Student: What is the target?

Tutor: It is a DUF4019 domain-containing protein from Sphingomonas sp. Leaf339, possibly just one domain of it. The site combines strands with a neighbouring helical surface.

Student: The target sequence is: MTVRYEVMSLAGVAALLIAGPAAAEPGQYAGALKKMLSETAAGNCPADLMGDRLLAACKEQLPRMRTALVAEGPIKTMTFATAVGQGEERIETYDVTFTKGTTAKWQIGIFQNRKFQVTYSNG

The binder, a nanobody, starts as: QVQLQESGGGLVQAGGSLRLSCAASGTISDIFAMGWYRQAPGKEREFVATILRIGITNYADSVKGRFTISRDNAKNTVYLQMNSLKPEDTAVYYCAVWLTTIGSPAYWGQGTQVTVSS

The two are predicted to dock like this:
Amino acid sequence: MTVRYEVMSLAGVAALLIAGPAAAEPGQYAGALKKMLSETAAGNCPADLMGDRLLAACKEQLPRMRTALVAEGPIKTMTFATAVGQGEERIETYDVTFTKGTTAKWQIGIFQNRKFQVTYSNG
Amino acid sequence: QVQLQESGGGLVQAGGSLRLSCAASGTISDIFAMGWYRQAPGKEREFVATILRIGITNYADSVKGRFTISRDNAKNTVYLQMNSLKPEDTAVYYCAVWLTTIGSPAYWGQGTQVTVSS
Repeated sequence: MTVRYEVMSLAGVAALLIAGPAAAEPGQYAGALKKMLSETAAGNCPADLMGDRLLAACKEQLPRMRTALVAEGPIKTMTFATAVGQGEERIETYDVTFTKGTTAKWQIGIFQNRKFQVTYSNG
Repeated sequence: QVQLQESGGGLVQAGGSLRLSCAASGTISDIFAMGWYRQAPGKEREFVATILRIGITNYADSVKGRFTISRDNAKNTVYLQMNSLKPEDTAVYYCAVWLTTIGSPAYWGQGTQVTVSS
């Protein structure tokens, strides 16, 4: 499968890759992120959403994450901000506002074998 | 324990360039992600850029197109190439490390000053 024909100009190939609308449904992971944060605040790591490494990391960090998330209160809003990566390497960023008034960016992605491999915060 | 050593900060004229480095050392086997934050006087620390072990990058809108993050996994070192610098980029820049695929950064560097004069 060759992507180059002369053609064109070289810029045309890059534009096609960026303009792939089938890959870009915004906000695909919002429900999963909401469930992960809510369950972690309640003291549970949702094994149906988390791949093996993420699940193990969640269980190891659970007391600290629960304490931090409970201090923020329930999620007030969750808004899709951007996505990076393609296919199974896609990571979505959400602006999450909590009832105590703080907002933090959370990332969720690398969806493989029907489970997420990463869920982290930039703060 | 992980130690982070930043370098490369300094004084530069607007429009200039700087390259920051941050080397992680200590008891580390696998760093999930590395990144940069900055804090200007009187302001909250803000996100600048991250790069995951697998090479996926993310940038704050204010630096997209001007800054490039990269990492050398063999050296556990992250770099920030800062081009087209503006006075508003003046801040202390902090290196941050995520050891696991969940949660917030586990370790922070001491910071390096970047000052952009007009």

How should I read the results?

Tutor: All structures and affinity changes here are computed, and none is confirmed by measurement. Numbering runs sequentially along each chain, without an antibody scheme. Each design is compared with the baseline, the best design so far, and every replacement is in the binder.

Student: What does G103H do?

Tutor: Predicted affinity decreases. The binder's Gly103, in CDR3, forms backbone-to-backbone hydrogen bonds with Thr119 and Ser121 on a target strand. With histidine, the complex cannot be modelled reliably. A ring may be too bulky where the backbones come so close.

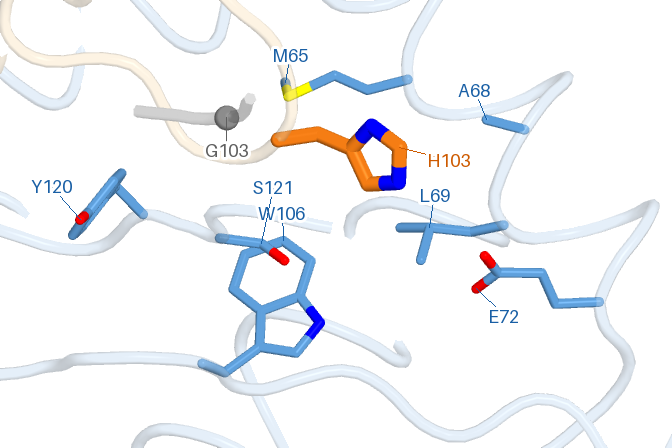
G103H near the target's Met65, Trp106 and Ser121, with the old side chain gray, the new one orange and target residues blue. In every panel, a dashed line is a polar contact in that particular model; the text follows the consensus of the predictions, so the two can differ.

Student: And T101W?

Tutor: It lowers predicted affinity. Thr101 of CDR3 rests against the target's Val118 and pairs its backbone with the target's Thr119. Tryptophan leaves the binder's placement uncertain, perhaps because its large side chain disturbs that pairing.

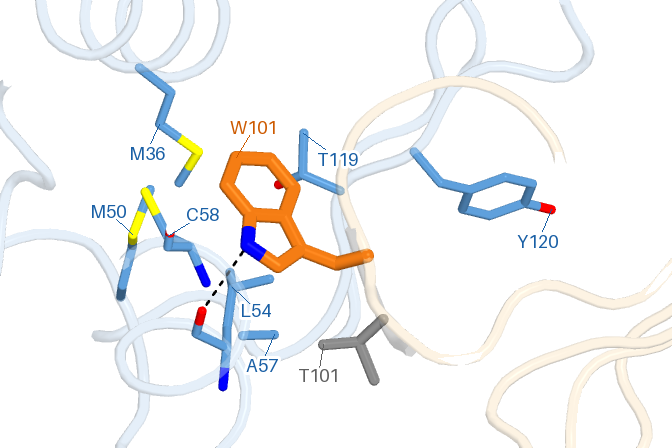
T101W with the target's Leu54, Cys58 and Thr119.

Student: What happens with F32R?

Tutor: Predicted affinity falls. In CDR1, Phe32 lies against the target's Val118 and Tyr120, while the arginine variant has no dependable modelled position. That largely nonpolar patch probably suits an aromatic ring better than a flexible, charged chain.

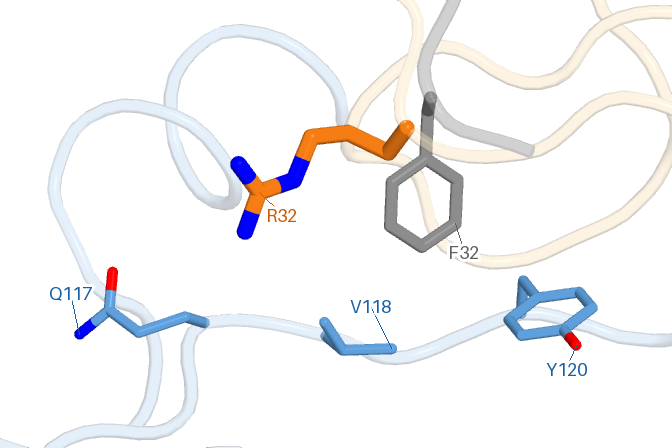
F32R beside the target's Gln117, Val118 and Tyr120.

Student: How does G103Y fare?

Tutor: Here predicted affinity decreases. Glycine's backbone bonds to the target's Thr119 and Ser121 give way to an unresolved arrangement. Tyrosine and histidine together suggest there is little room for a ring.

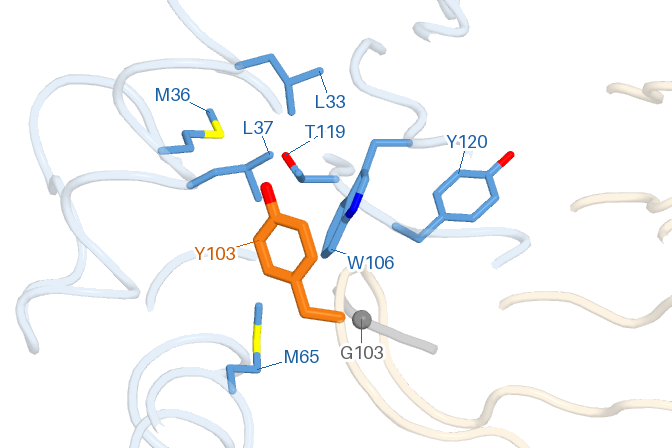
G103Y laid onto the baseline's pose, with the target's Met65, Trp106 and Thr119.

Student: What about T101I?

Tutor: The replacement reduces predicted affinity. Isoleucine keeps threonine's branching but trades the hydroxyl for more hydrocarbon. That might seem to suit the target's Val118, yet no trustworthy complex emerges. Added hydrophobicity alone appears insufficient here.

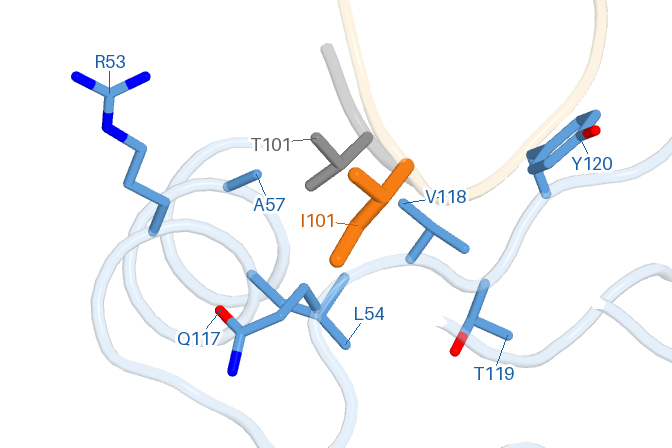
T101I laid onto the baseline's pose, with the target's Leu54, Val118 and Thr119.

Student: What comes of N58L?

Tutor: A decrease in predicted affinity. Asn58, in CDR2, only brushes the target's Val84, Thr93, Gln107 and Asn122. With leucine, the docking is uncertain. Most of those neighbours are polar, and leucine's side chain cannot hydrogen-bond, which may explain the result.

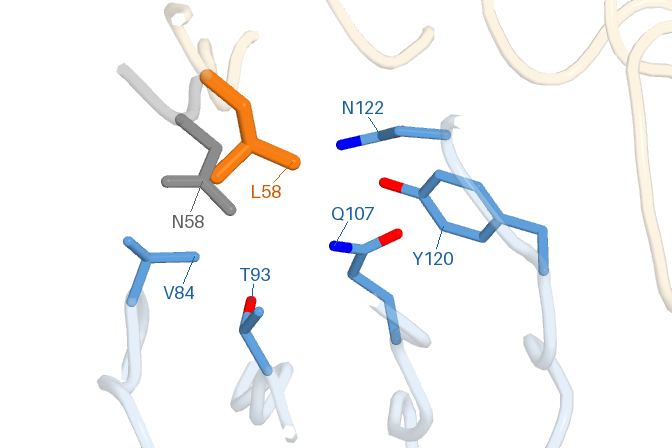
N58L among the target's Val84, Thr93, Gln107 and Asn122.

Student: Suppose W98R and G103L go in together?

Tutor: Predicted affinity drops. Trp98 of CDR3 sits against the target's Tyr120 and hydrogen-bonds to the backbone of its Ser121, which the binder's Gly103 also engages. The variant's contacts cannot be assigned reliably. Losing the aromatic ring or crowding the paired backbones could each be responsible.

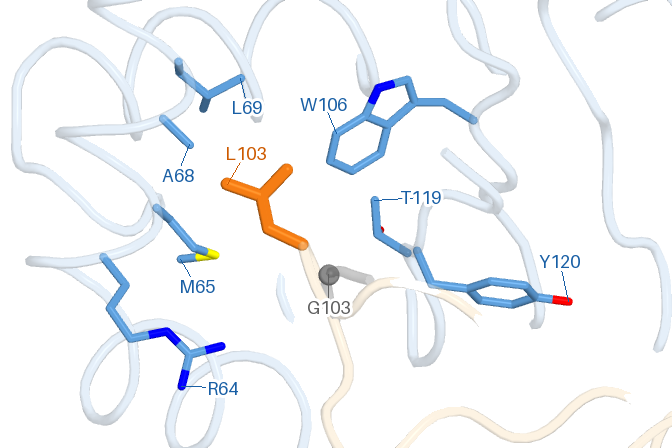
G103L, from the W98R and G103L design, with the target's Met65, Trp106 and Thr119.

Student: And W98D by itself?

Tutor: Predicted affinity decreases, and the binder's position becomes unclear. Aspartate is short and charged, so it probably cannot cover the target's Tyr120 as tryptophan does. It also lacks the ring NH that can donate a hydrogen bond to the backbone of the target's Ser121.

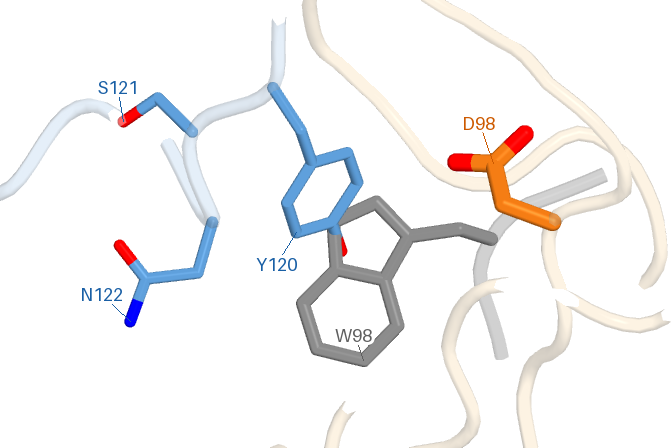
W98D with the target's Tyr120, Ser121 and Asn122.

Student: What is the effect of T57W?

Tutor: It brings predicted affinity down. Thr57 in CDR2 merely grazes the target's Val84, and tryptophan yields no convincing complex. So faint an original contact does not explain the loss.

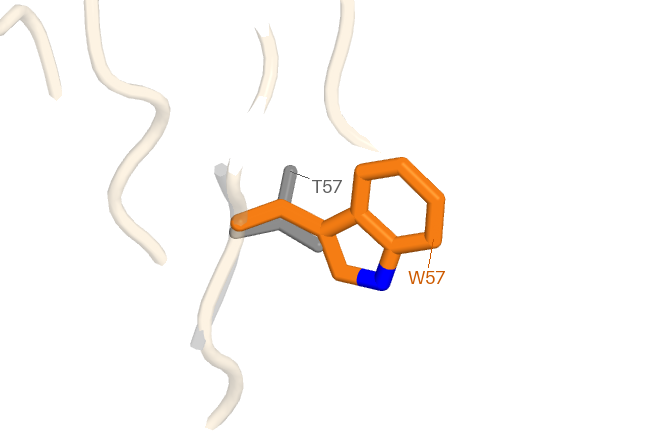
T57W, with no target residue close enough to be drawn.

Student: How about I102L with G103I?

Tutor: For this pair, predicted affinity decreases. Ile102 of CDR3 nestles against the target's helical residues Leu54, Ala57, Cys58, Gln61 and Met65, while the adjacent Gly103 holds the target strand. Neither new side chain can be placed with certainty. Crowding at 103 would fit the earlier designs, but the replacements are not separated here.

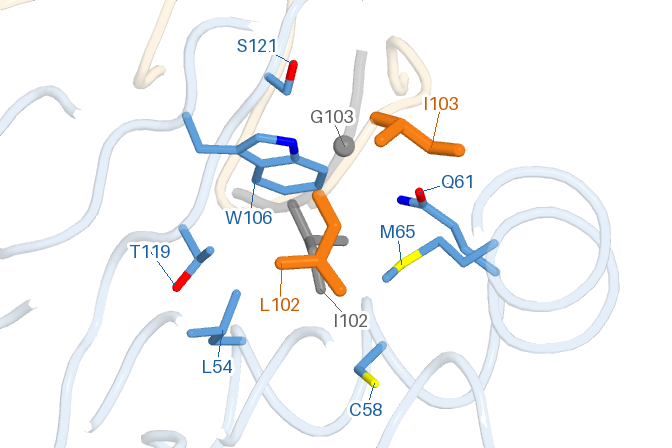
I102L and G103I with the target's Leu54, Cys58, Met65 and Thr119.

Student: What do L52V and N58E do together?

Tutor: They lower predicted affinity. In CDR2, Leu52 lightly touches the target's Ile91, Ile110 and Tyr120, and Asn58 has similarly marginal contacts. The variant gives no reliable structure of the complex. Valine shortens the reach at 52 and glutamate adds a charge at 58, and either might matter.

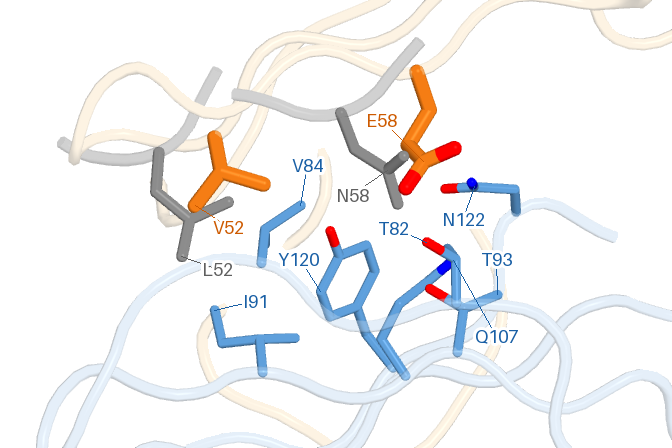
L52V and N58E with the target's Ile91, Thr93, Gln107 and Tyr120.

Student: Where does P105N leave the design?

Tutor: Predicted affinity goes down. Pro105 of CDR3 only skims the target's Ser121, so direct contact explains little. With asparagine the binding arrangement is unsettled, possibly because proline's ring helps hold the loop in shape.

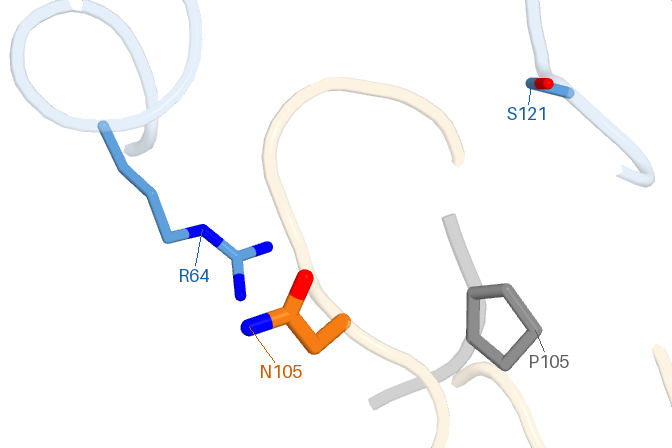
P105N laid onto the baseline's pose, with the target's Arg64 and Ser121.

Student: And L52M with I102V?

Tutor: Predicted affinity decreases, with no dependable picture of the new contacts. Valine at 102 offers less surface to the target's helical patch around Leu54 and Met65. Methionine at 52 puts a more flexible chain near the target's Tyr120. Their effects cannot be told apart.

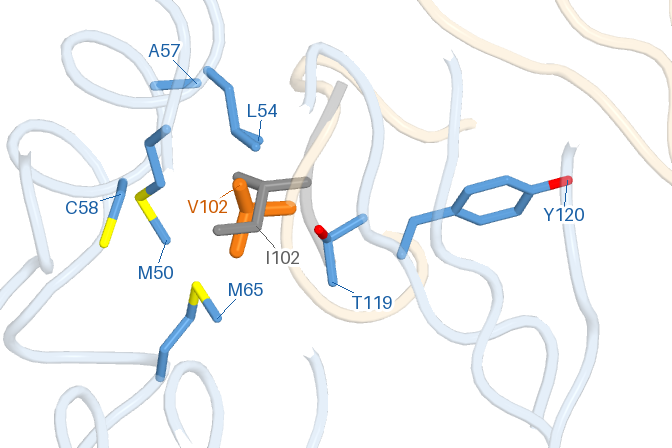
I102V, from the L52M and I102V design, with the target's Leu54, Cys58 and Met65.

Student: What does L52W give?

Tutor: Lower predicted affinity. Leucine's light contacts with the target's Ile91, Ile110 and Tyr120 might suggest spare room, but tryptophan cannot be modelled there convincingly. Smaller, more flexible and larger residues have all appeared in poorer designs, so leucine's shape may suit the spot, though only tryptophan is tested alone.

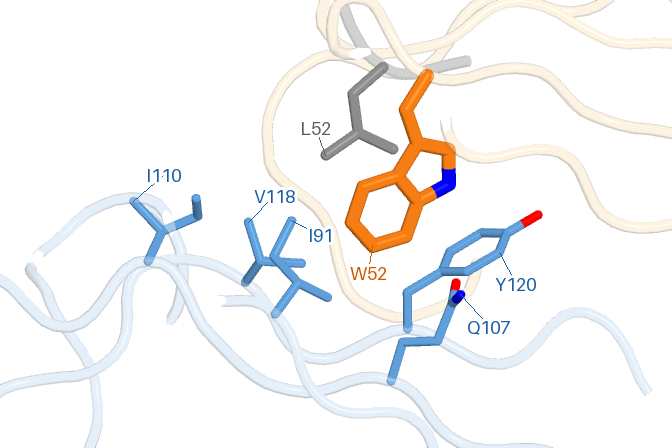
L52W with the target's Ile91, Ile110 and Tyr120.

Student: How does P105Q compare?

Tutor: Predicted affinity decreases. Glutamine could reach farther toward the target's Ser121, which proline hardly meets, but the complex is again poorly defined. Both amide replacements fit the idea that proline contributes through loop shape.

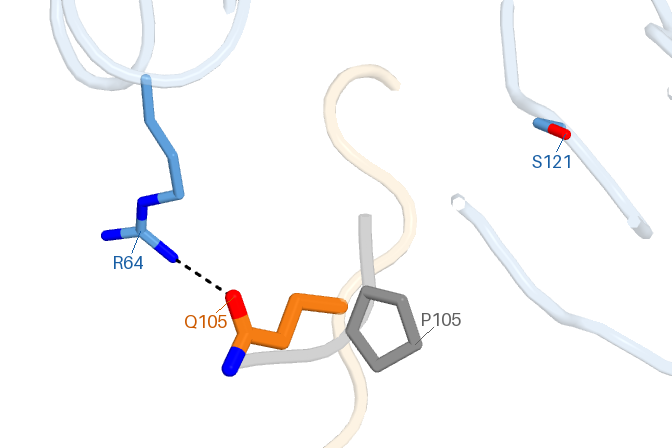
P105Q near the target's Arg64 and Ser121.

Student: What happens with N58Q?

Tutor: Predicted affinity increases greatly, and this design becomes the baseline. Where asparagine made only glancing contacts, the binder's Gln58 settles against the target's Val84 and hydrogen-bonds to its Thr93 and Tyr120. The extra methylene probably brings the amide within reach of those hydroxyls. Leucine has no such polar group. Glutamate has the length but is charged and cannot normally donate a hydrogen bond, although its result is mixed up with L52V.

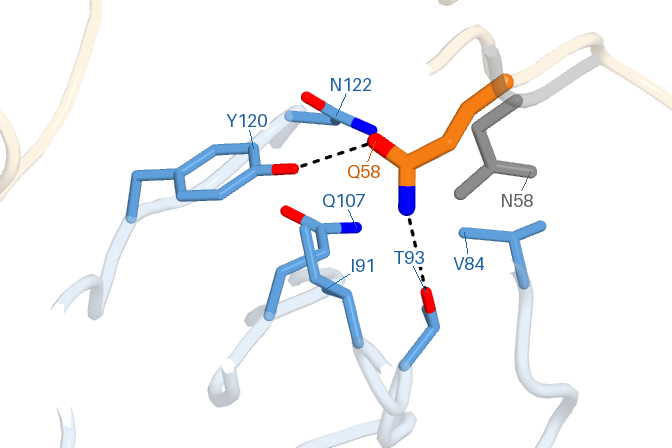
N58Q with the target's Val84, Thr93 and Tyr120.

Student: What does L99E do on that baseline?

Tutor: It raises predicted affinity, so the baseline now carries N58Q and L99E. Neither leucine nor glutamate at this CDR3 position keeps a lasting contact with the target, so the contacts do not explain the gain. An indirect effect on the loop or on overall charge is possible.

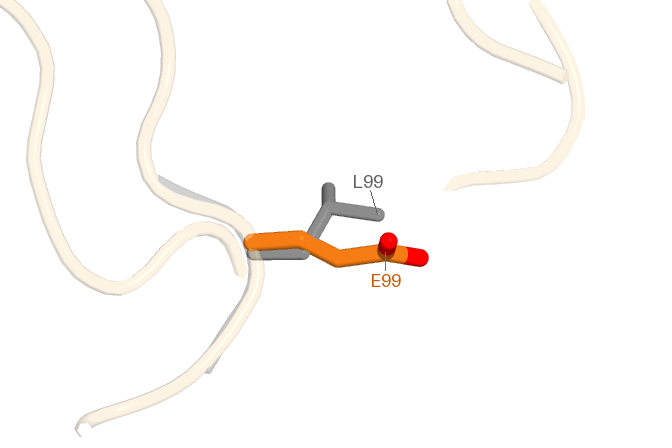
L99E, with no target residue near enough to be shown.

Student: And T101P together with I102L?

Tutor: Predicted affinity increases, and both are kept. The binder's Pro101 retains threonine's contact with the target's Val118 and its backbone bond to Thr119, and adds the target's Arg53 and Leu54. The binder's Leu102 still meets the target's Leu54, Ala57, Cys58 and Met65, and it exchanges Gln61 for Thr119. The target's Gln61 now hydrogen-bonds to the binder's Thr100.

Proline may fix the backbone in a suitable shape, which tryptophan and isoleucine would not, but neither replacement can take the credit alone. The result also suggests that G103I was the difficulty in the earlier design containing I102L, although the baseline has since changed.

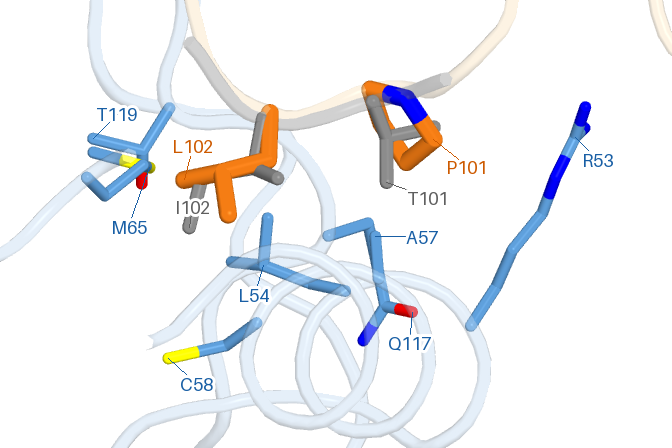
T101P and I102L with the target's Arg53, Leu54, Cys58, Met65 and Thr119.

Student: Which design is best overall?

Tutor: The one carrying N58Q, L99E, T101P and I102L. Its predicted affinity is far above that of the starting design, and its interface is modelled with confidence. Its sequence is: QVQLQESGGGLVQAGGSLRLSCAASGTISDIFAMGWYRQAPGKEREFVATILRIGITQYADSVKGRFTISRDNAKNTVYLQMNSLKPEDTAVYYCAVWETPLGSPAYWGQGTQVTVSS

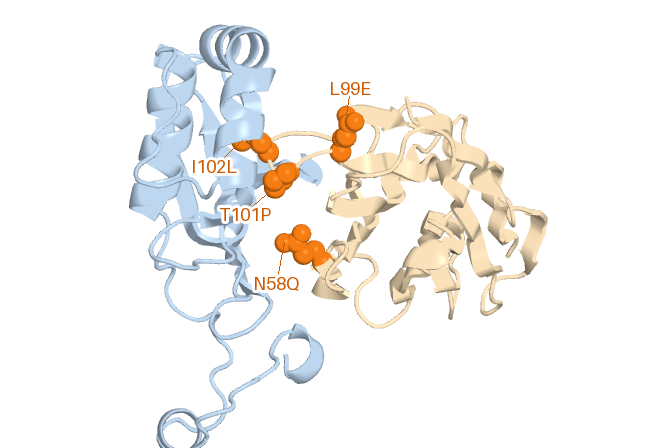
The whole final complex, with the target pale blue, the binder pale orange and the side chains that differ from the start as orange spheres.

Student: So what does this target want from a binder?

Tutor: The predictions favor a CDR3 that lies along the target's strand, with binder positions 101 and 103 bonding to the backbones of the target's Thr119 and Ser121. Glycine is preferred at 103. Proline at 101 combined with leucine at 102 gives compact, nonpolar contact with the target's helical surface, while the binder's Thr100 bonds to the target's Gln61.

Around the target's Tyr120, they favor the binder's aromatic Phe32 and Trp98, its medium-sized Leu52, and at 58 a neutral amide long enough to reach both that tyrosine and the target's Thr93. Glutamate at 99 and proline at 105 are also preferred, probably for indirect reasons.

Other modelled contacts are untested by replacement. The binder's framework residues Tyr37 and Phe47 meet the target's Asn122, the binder's Ile56 covers the target's Glu89 and Ile91, and the backbone of the binder's Asp30 bonds to the target's Arg53.

The predictions argue against bulky side chains at binder position 103, tryptophan at 52, 57 or 101, and isoleucine at 101. They also disfavor leucine at 58, amides in place of Pro105, and charged residues in place of the aromatic rings at 32 and 98.